Researcher: Which surface of the target does the binder cover? The target is a DUF3253 domain-containing protein from Rhodospirillales.

Target sequence: MNSTANRQDDAEKPSESASLDPVARHILDLLAAAGPGQSLSPDQVAQAFAEPRRKKSDPPDVWRKYMNAVRQQALYLARAGQIVILRRGQAQDPNAPIKGLIRLALPEKKPA

Starting binder, a 65-residue minibinder: NPEEIKKILEEAFKKFLATAKDYSNEEKITIAEEKIDKLFESSEEEEEFEQVYYLYKDEFFKKFQ

Co-folded model of the target and the binder:
Amino acid sequence: MNSTANRQDDAEKPSESASLDPVARHILDLLAAAGPGQSLSPDQVAQAFAEPRRKKSDPPDVWRKYMNAVRQQALYLARAGQIVILRRGQAQDPNAPIKGLIRLALPEKKPA
Amino acid sequence: NPEEIKKILEEAFKKFLATAKDYSNEEKITIAEEKIDKLFESSEEEEEFEQVYYLYKDEFFKKFQ
């Protein structure tokens, strides 16, 4: 692999992630960039998703329209085991109703 | 009743943020959110509280920094 490889979107369809909703991909990308032990709230994801799509005429709070999609994709990812939904530091069951102020994080690995 | 919920959250956020004086701004936000979440976790209006909070949290943080 050479230093200046054009790595933009030539692998736009990795095997499993090729079918991901753009919001779900964005959640995973943001969590990977934040690193292990870090978490993001749904509004942080929605704001980051909205920013490159923002138009001059958009109100400052246009990101709010993505909040439902972020929550739904977070549930999808958590049910698939790709993220953990946290509430006050405690992992939530993604197959139960999710309530409260949540954060999203990469799964924690525990030694056996 | 969203305006009443906003007032309740604003007062609580101001109070919780003041108790976190030794933390960075991002840590203050996380701590305040956890305390706010605990404040309404048993409320019959929990979903409305969380929706209003997400609508206004950036306003609260700018106002009380």

Modeller: Binder helices 2 and 3 lie around the target's loop residue L101. On one side are the target's strand residues R87 and R103 and loop residue R88; on the other, its helical residues D43, R64 and M67. Each effect comes from assessing a predicted interface, so structures and outcomes alike are computed, not measured.

Researcher: What does D37Q+E46L+D58E do to the binder?

Modeller: Predicted affinity decreases. D37, on helix 2, forms salt bridges with target R87 and R88, which neutral glutamine cannot keep. On helix 3, E46 also pairs with R87, and D58 hydrogen-bonds to target Q47. The mutant's placement is uncertain, so its contacts are unknown.

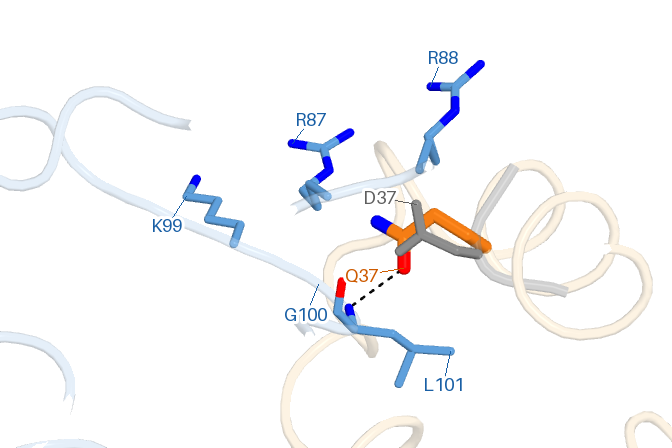
D37Q near target R87, R88 and L101, with the old side chain gray, the new one orange and target residues blue. Each close-up shows one of several predicted models, with close polar atoms joined by dashes; some don't hold up in repeat predictions, and the text doesn't count them.

Researcher: And E34Q+E50D+Y54M?

Modeller: Computed binding goes down sharply, with no reliable pose. E34, on helix 2, rests against target R88. On helix 3, E50 reaches target R71 and the G100 backbone, while Y54 covers target D43, M67 and L101. A shorter acid and a missing ring could both matter.

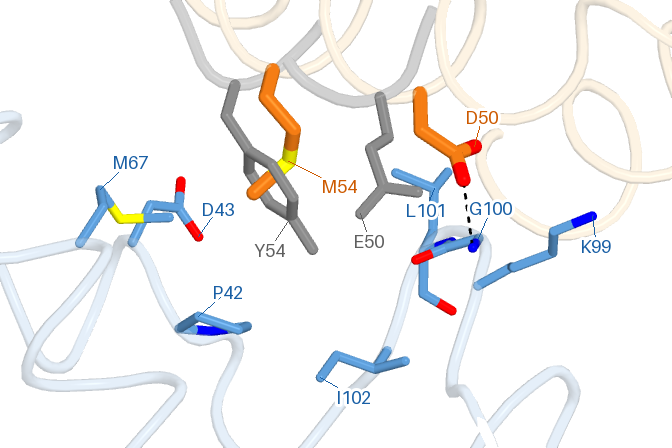
Y54M and E50D beside target D43, M67, G100 and L101.

Researcher: How about A12E+L17S+Y54E?

Modeller: It is predicted to bind far worse and docks ambiguously. A12 and L17, on helix 1, have no stable target contact, though replacing them could disturb the fold. Glutamate at 54 would bring negative charge beside target D43.

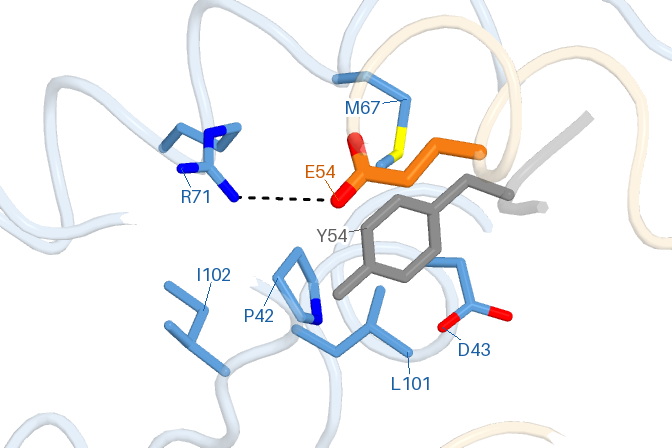
Y54E with target D43, M67 and L101.

Researcher: What comes of E34Q+D37E+E50L?

Modeller: This mutant underperforms in silico. It lengthens the acid facing target R87 and R88 and removes the one paired with target R71, but without a dependable pose the cause stays open.

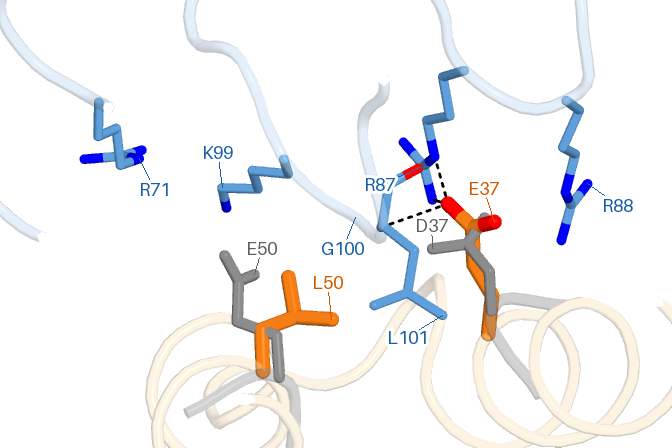
D37E and E50L near target R71, R87, R88 and L101.

Researcher: What about L55F alone?

Modeller: Predicted affinity is about the same. On helix 3, leucine lies against target R64; with phenylalanine, that packing gives way to a hydrogen bond from the binder's backbone, perhaps an even trade.

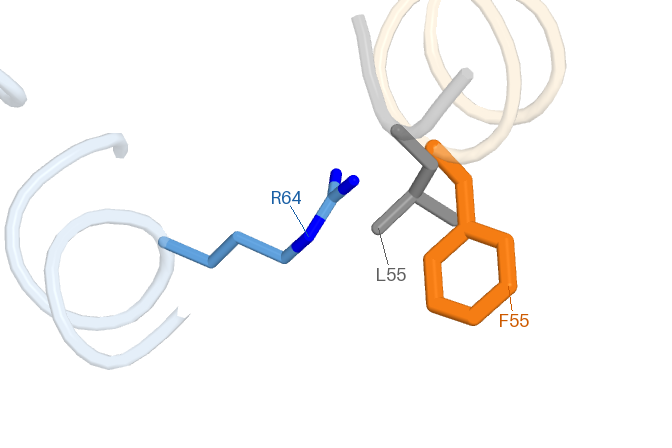
L55F next to target R64.

Researcher: And E33I?

Modeller: The modelled interface deteriorates severely, and the binder has no clear placement. E33, on helix 2, forms a salt bridge with target R103. Isoleucine cannot, and as the sole mutation it suggests that this pairing is important.

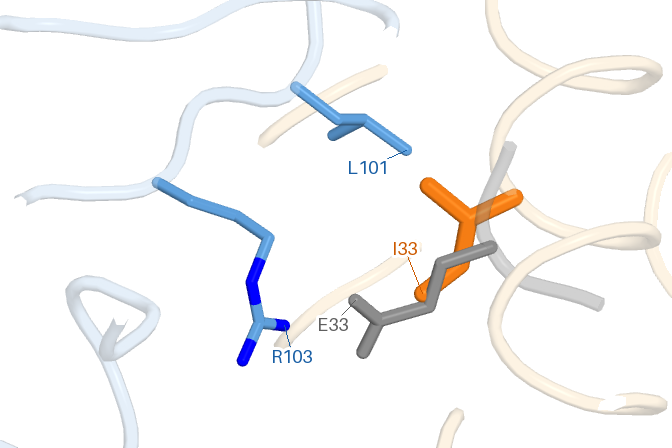
E33I beside target L101 and R103.

Researcher: What does E34Q do by itself?

Modeller: Computed binding holds steady. Glutamine leans on target R88 just as glutamate does, so this contact seems to need no charge.

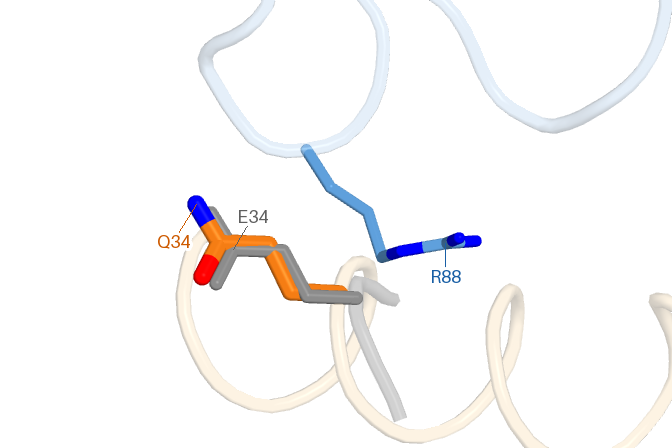
E34Q with target R88.

Researcher: How does D37S+F40L+K57R fare?

Modeller: It underperforms badly in silico, leaving no trustworthy pose. Serine gives up D37's salt bridges, leucine removes the helix 2 ring lying on target L101, and arginine enlarges the helix 3 lysine paired with target D43. Their effects cannot be separated.

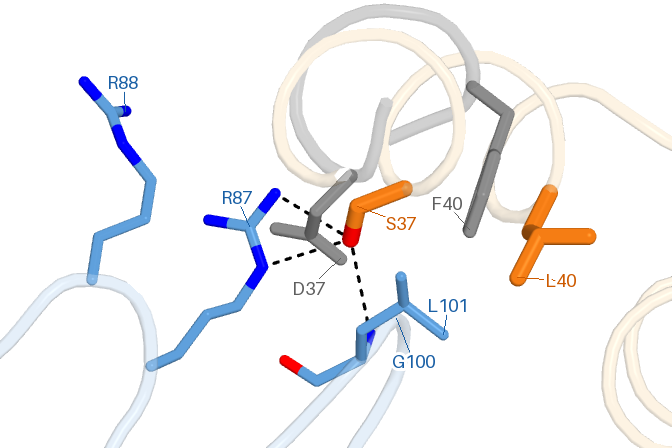
D37S and F40L near target R87, R88 and L101.

Researcher: And E34Q+K57D+D58Y?

Modeller: Predicted affinity decreases steeply, and the docking is unresolved. E34Q is harmless alone, which points toward the other mutations. Aspartate at 57 would repel target D43, and tyrosine replaces the partner of target Q47 with something much bulkier.

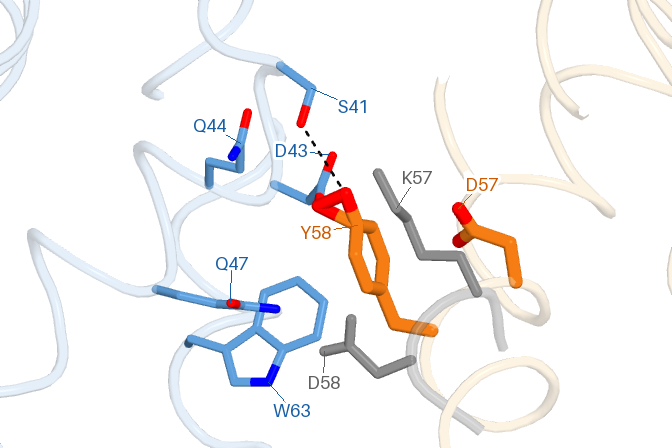
D58Y and K57D near target D43, Q47 and W63.

Researcher: What happens with D37T+E50R+K57R?

Modeller: Computed binding goes far down. Threonine removes the charge facing target R87 and R88, while arginine at 50 would confront target R71. Poorer charge matching is plausible, though no firm pose confirms it.

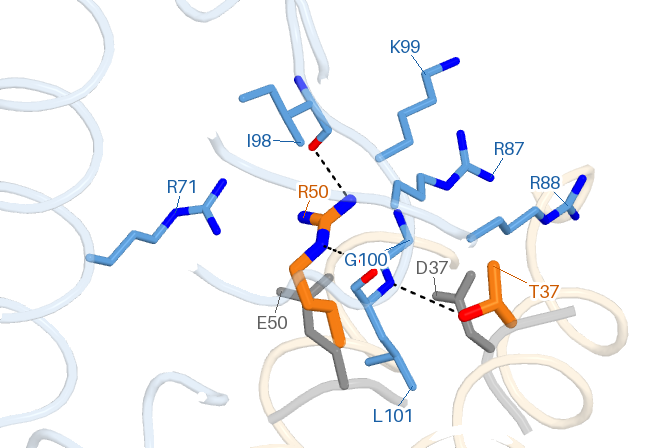
D37T and E50R among target R71, R87, R88 and G100.

Researcher: What about E46Q?

Modeller: The modelled interface improves, and this mutant becomes the running best. Glutamine loses the salt bridge to target R87 but stays against target K99. Binder Y54 gains a hydrogen bond to the target's I102 backbone, and binder K57 gains one to target S41, though it also nears the like-charged target R103. Helix 3 may be seating better.

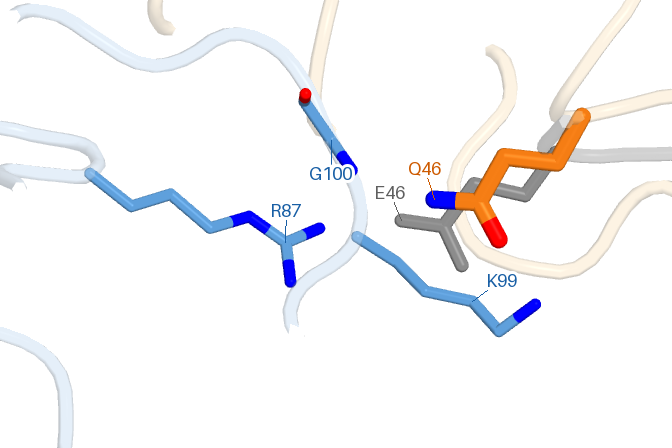
E46Q with target R87, K99 and G100.

Researcher: With E46Q carried forward, what does D37E do?

Modeller: It is predicted to bind worse. Glutamate keeps both salt bridges and the hydrogen bond to the target's L101 backbone, but packs against target G100 instead of L101. Binder I29, T30 and E33 gain contacts, so the extra length may shift helix 2 unfavorably.

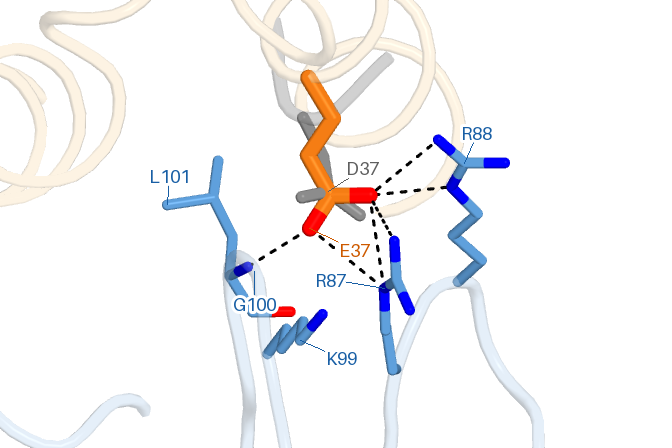
D37E near target R87, R88, G100 and L101.

Researcher: And D37E+E41Q+Y54E?

Modeller: The modelled interface deteriorates greatly, with no settled pose. Besides lengthening D37, this neutralizes E41, a binder loop residue paired with target R88. It also removes Y54's ring from target P42, D43, M67 and L101, along with its bond to the I102 backbone.

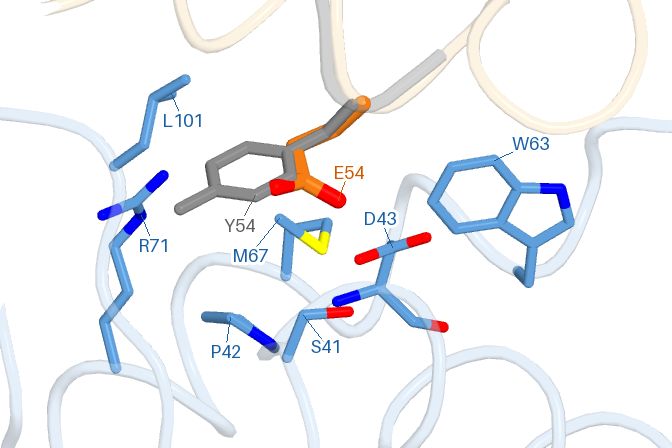
Y54E, laid onto the earlier design's pose, near target P42, D43, M67 and L101.

Researcher: How does Q46L compare?

Modeller: Computed binding goes down. Leucine contacts target G100 in place of K99. Since glutamine also beats glutamate, this spot beside basic residues may prefer a neutral, polar side chain.

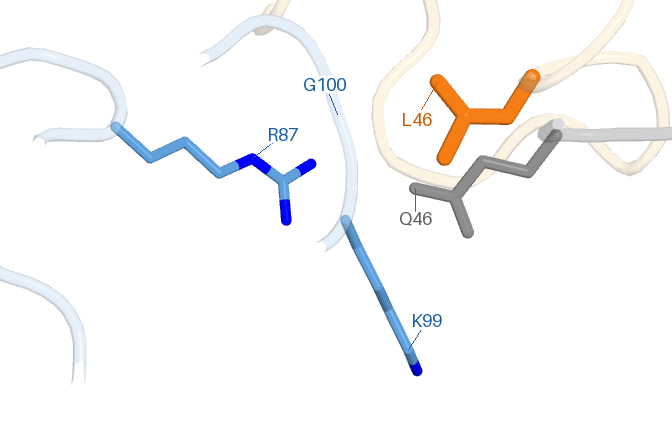
Q46L beside target R87, K99 and G100.

Researcher: What about A32V?

Modeller: It outperforms the running best by a wide margin in silico and replaces it. Neither side chain at this helix 2 position keeps contact with the target. Binder E33 gains packing against target L101, while binder K57 loses its bond to target S41. That hardly explains the gain; valine might firm up the binder's own packing.

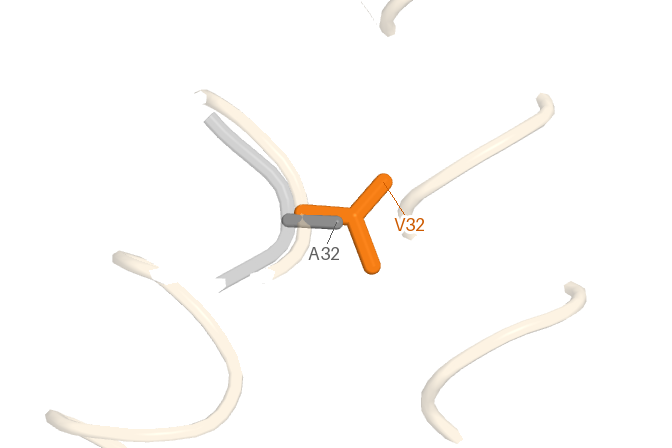
A32V, with no target residue close enough to be drawn.

Researcher: What does L55F do on top of E46Q+A32V?

Modeller: Predicted affinity decreases sharply. Leucine here touches target W63 and R64; phenylalanine keeps R64 and adds the backbone hydrogen bond, but loses W63. Binder D37 and Q46 gain contacts with target R87, while binder K38 leaves target R88. Given its earlier neutral result, L55F appears to depend on context.

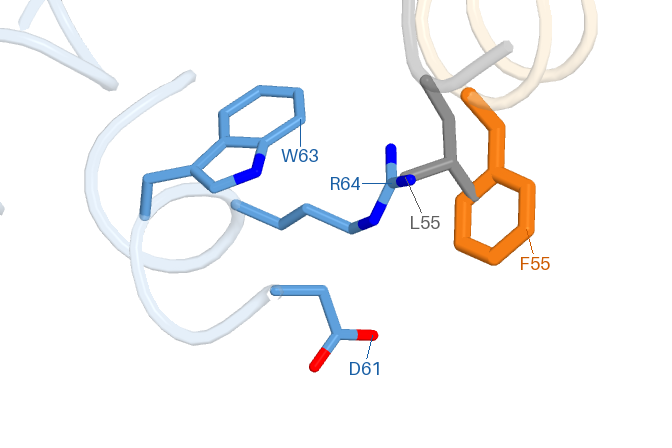
L55F near target D61, W63 and R64.

Researcher: And T30R+E50I+L55F?

Modeller: This mutant is predicted to bind better and becomes the running best. Isoleucine gives up E50's hydrogen bond to the target's G100 backbone but still lies against G100 and L101, a reasonable setting for a nonpolar group. F55 now touches both target W63 and R64 and keeps its backbone bond. Position 30, on helix 2, has no lasting target contact before or after. No single mutation can take the credit.

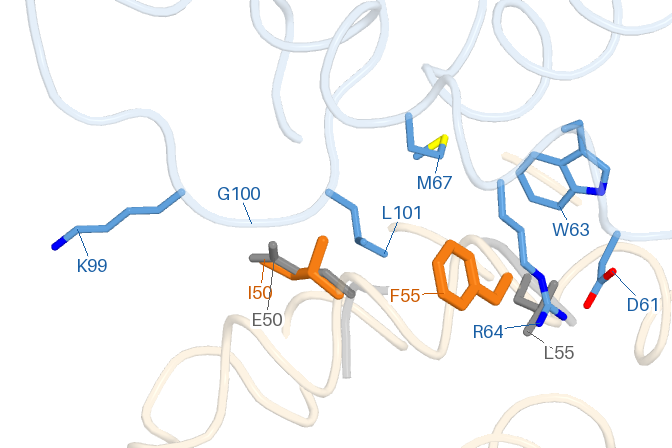
E50I and L55F with target W63, R64, G100 and L101.

Researcher: What about E26L+E33D+K57S?

Modeller: It underperforms heavily in silico and cannot be placed with confidence. E26, on helix 2, only grazes target Q38. Likelier causes are aspartate falling short of target R103 and serine losing the salt bridge to target D43.

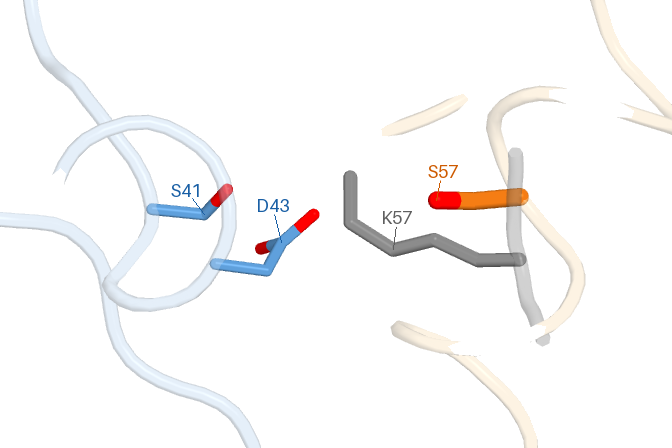
K57S, laid onto the earlier design's pose, beside target S41 and D43.

Researcher: Which design is best overall?

Modeller: The one carrying T30R+A32V+E46Q+E50I+L55F. It is predicted to bind far better than the start, and its modelled interface is confident.

Final binder: NPEEIKKILEEAFKKFLATAKDYSNEEKIRIVEEKIDKLFESSEEQEEFIQVYYFYKDEFFKKFQ

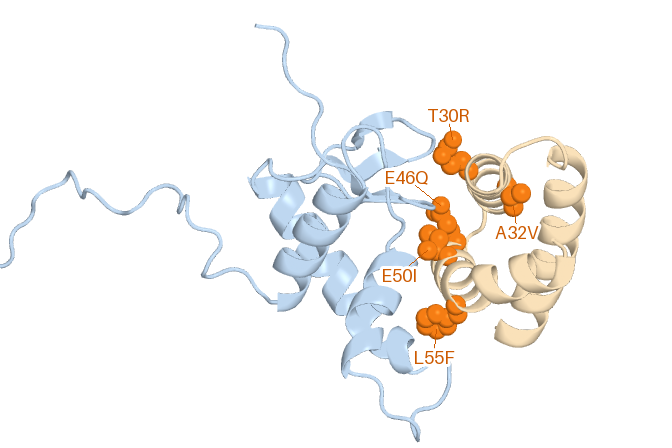
The final complex, with the target pale blue, the binder pale orange and side chains that differ from the start as orange spheres.

Researcher: So what does this target want from a binder?

Modeller: The predictions favor nonpolar packing around target L101, flanked by matched charges. Binder I36, F40, I50, Y53 and Y54 supply the packing, with Y54 also bonding to the target's I102 backbone. Binder E33 faces target R103, the short acid D37 engages target R87 and R88, E41 also pairs with R88, and K57 meets target D43. Glutamine is preferred at binder position 46 and valine at 32, while 34 accepts glutamate or glutamine.

They disfavor isoleucine at 33, a longer acid at 37 and leucine at 46. Replacing Y54 or K57 also looks risky, though that evidence comes only from combined mutations. Phenylalanine at 55 needs caution: it is part of a predicted gain only alongside T30R+E50I, where it reaches both target W63 and R64.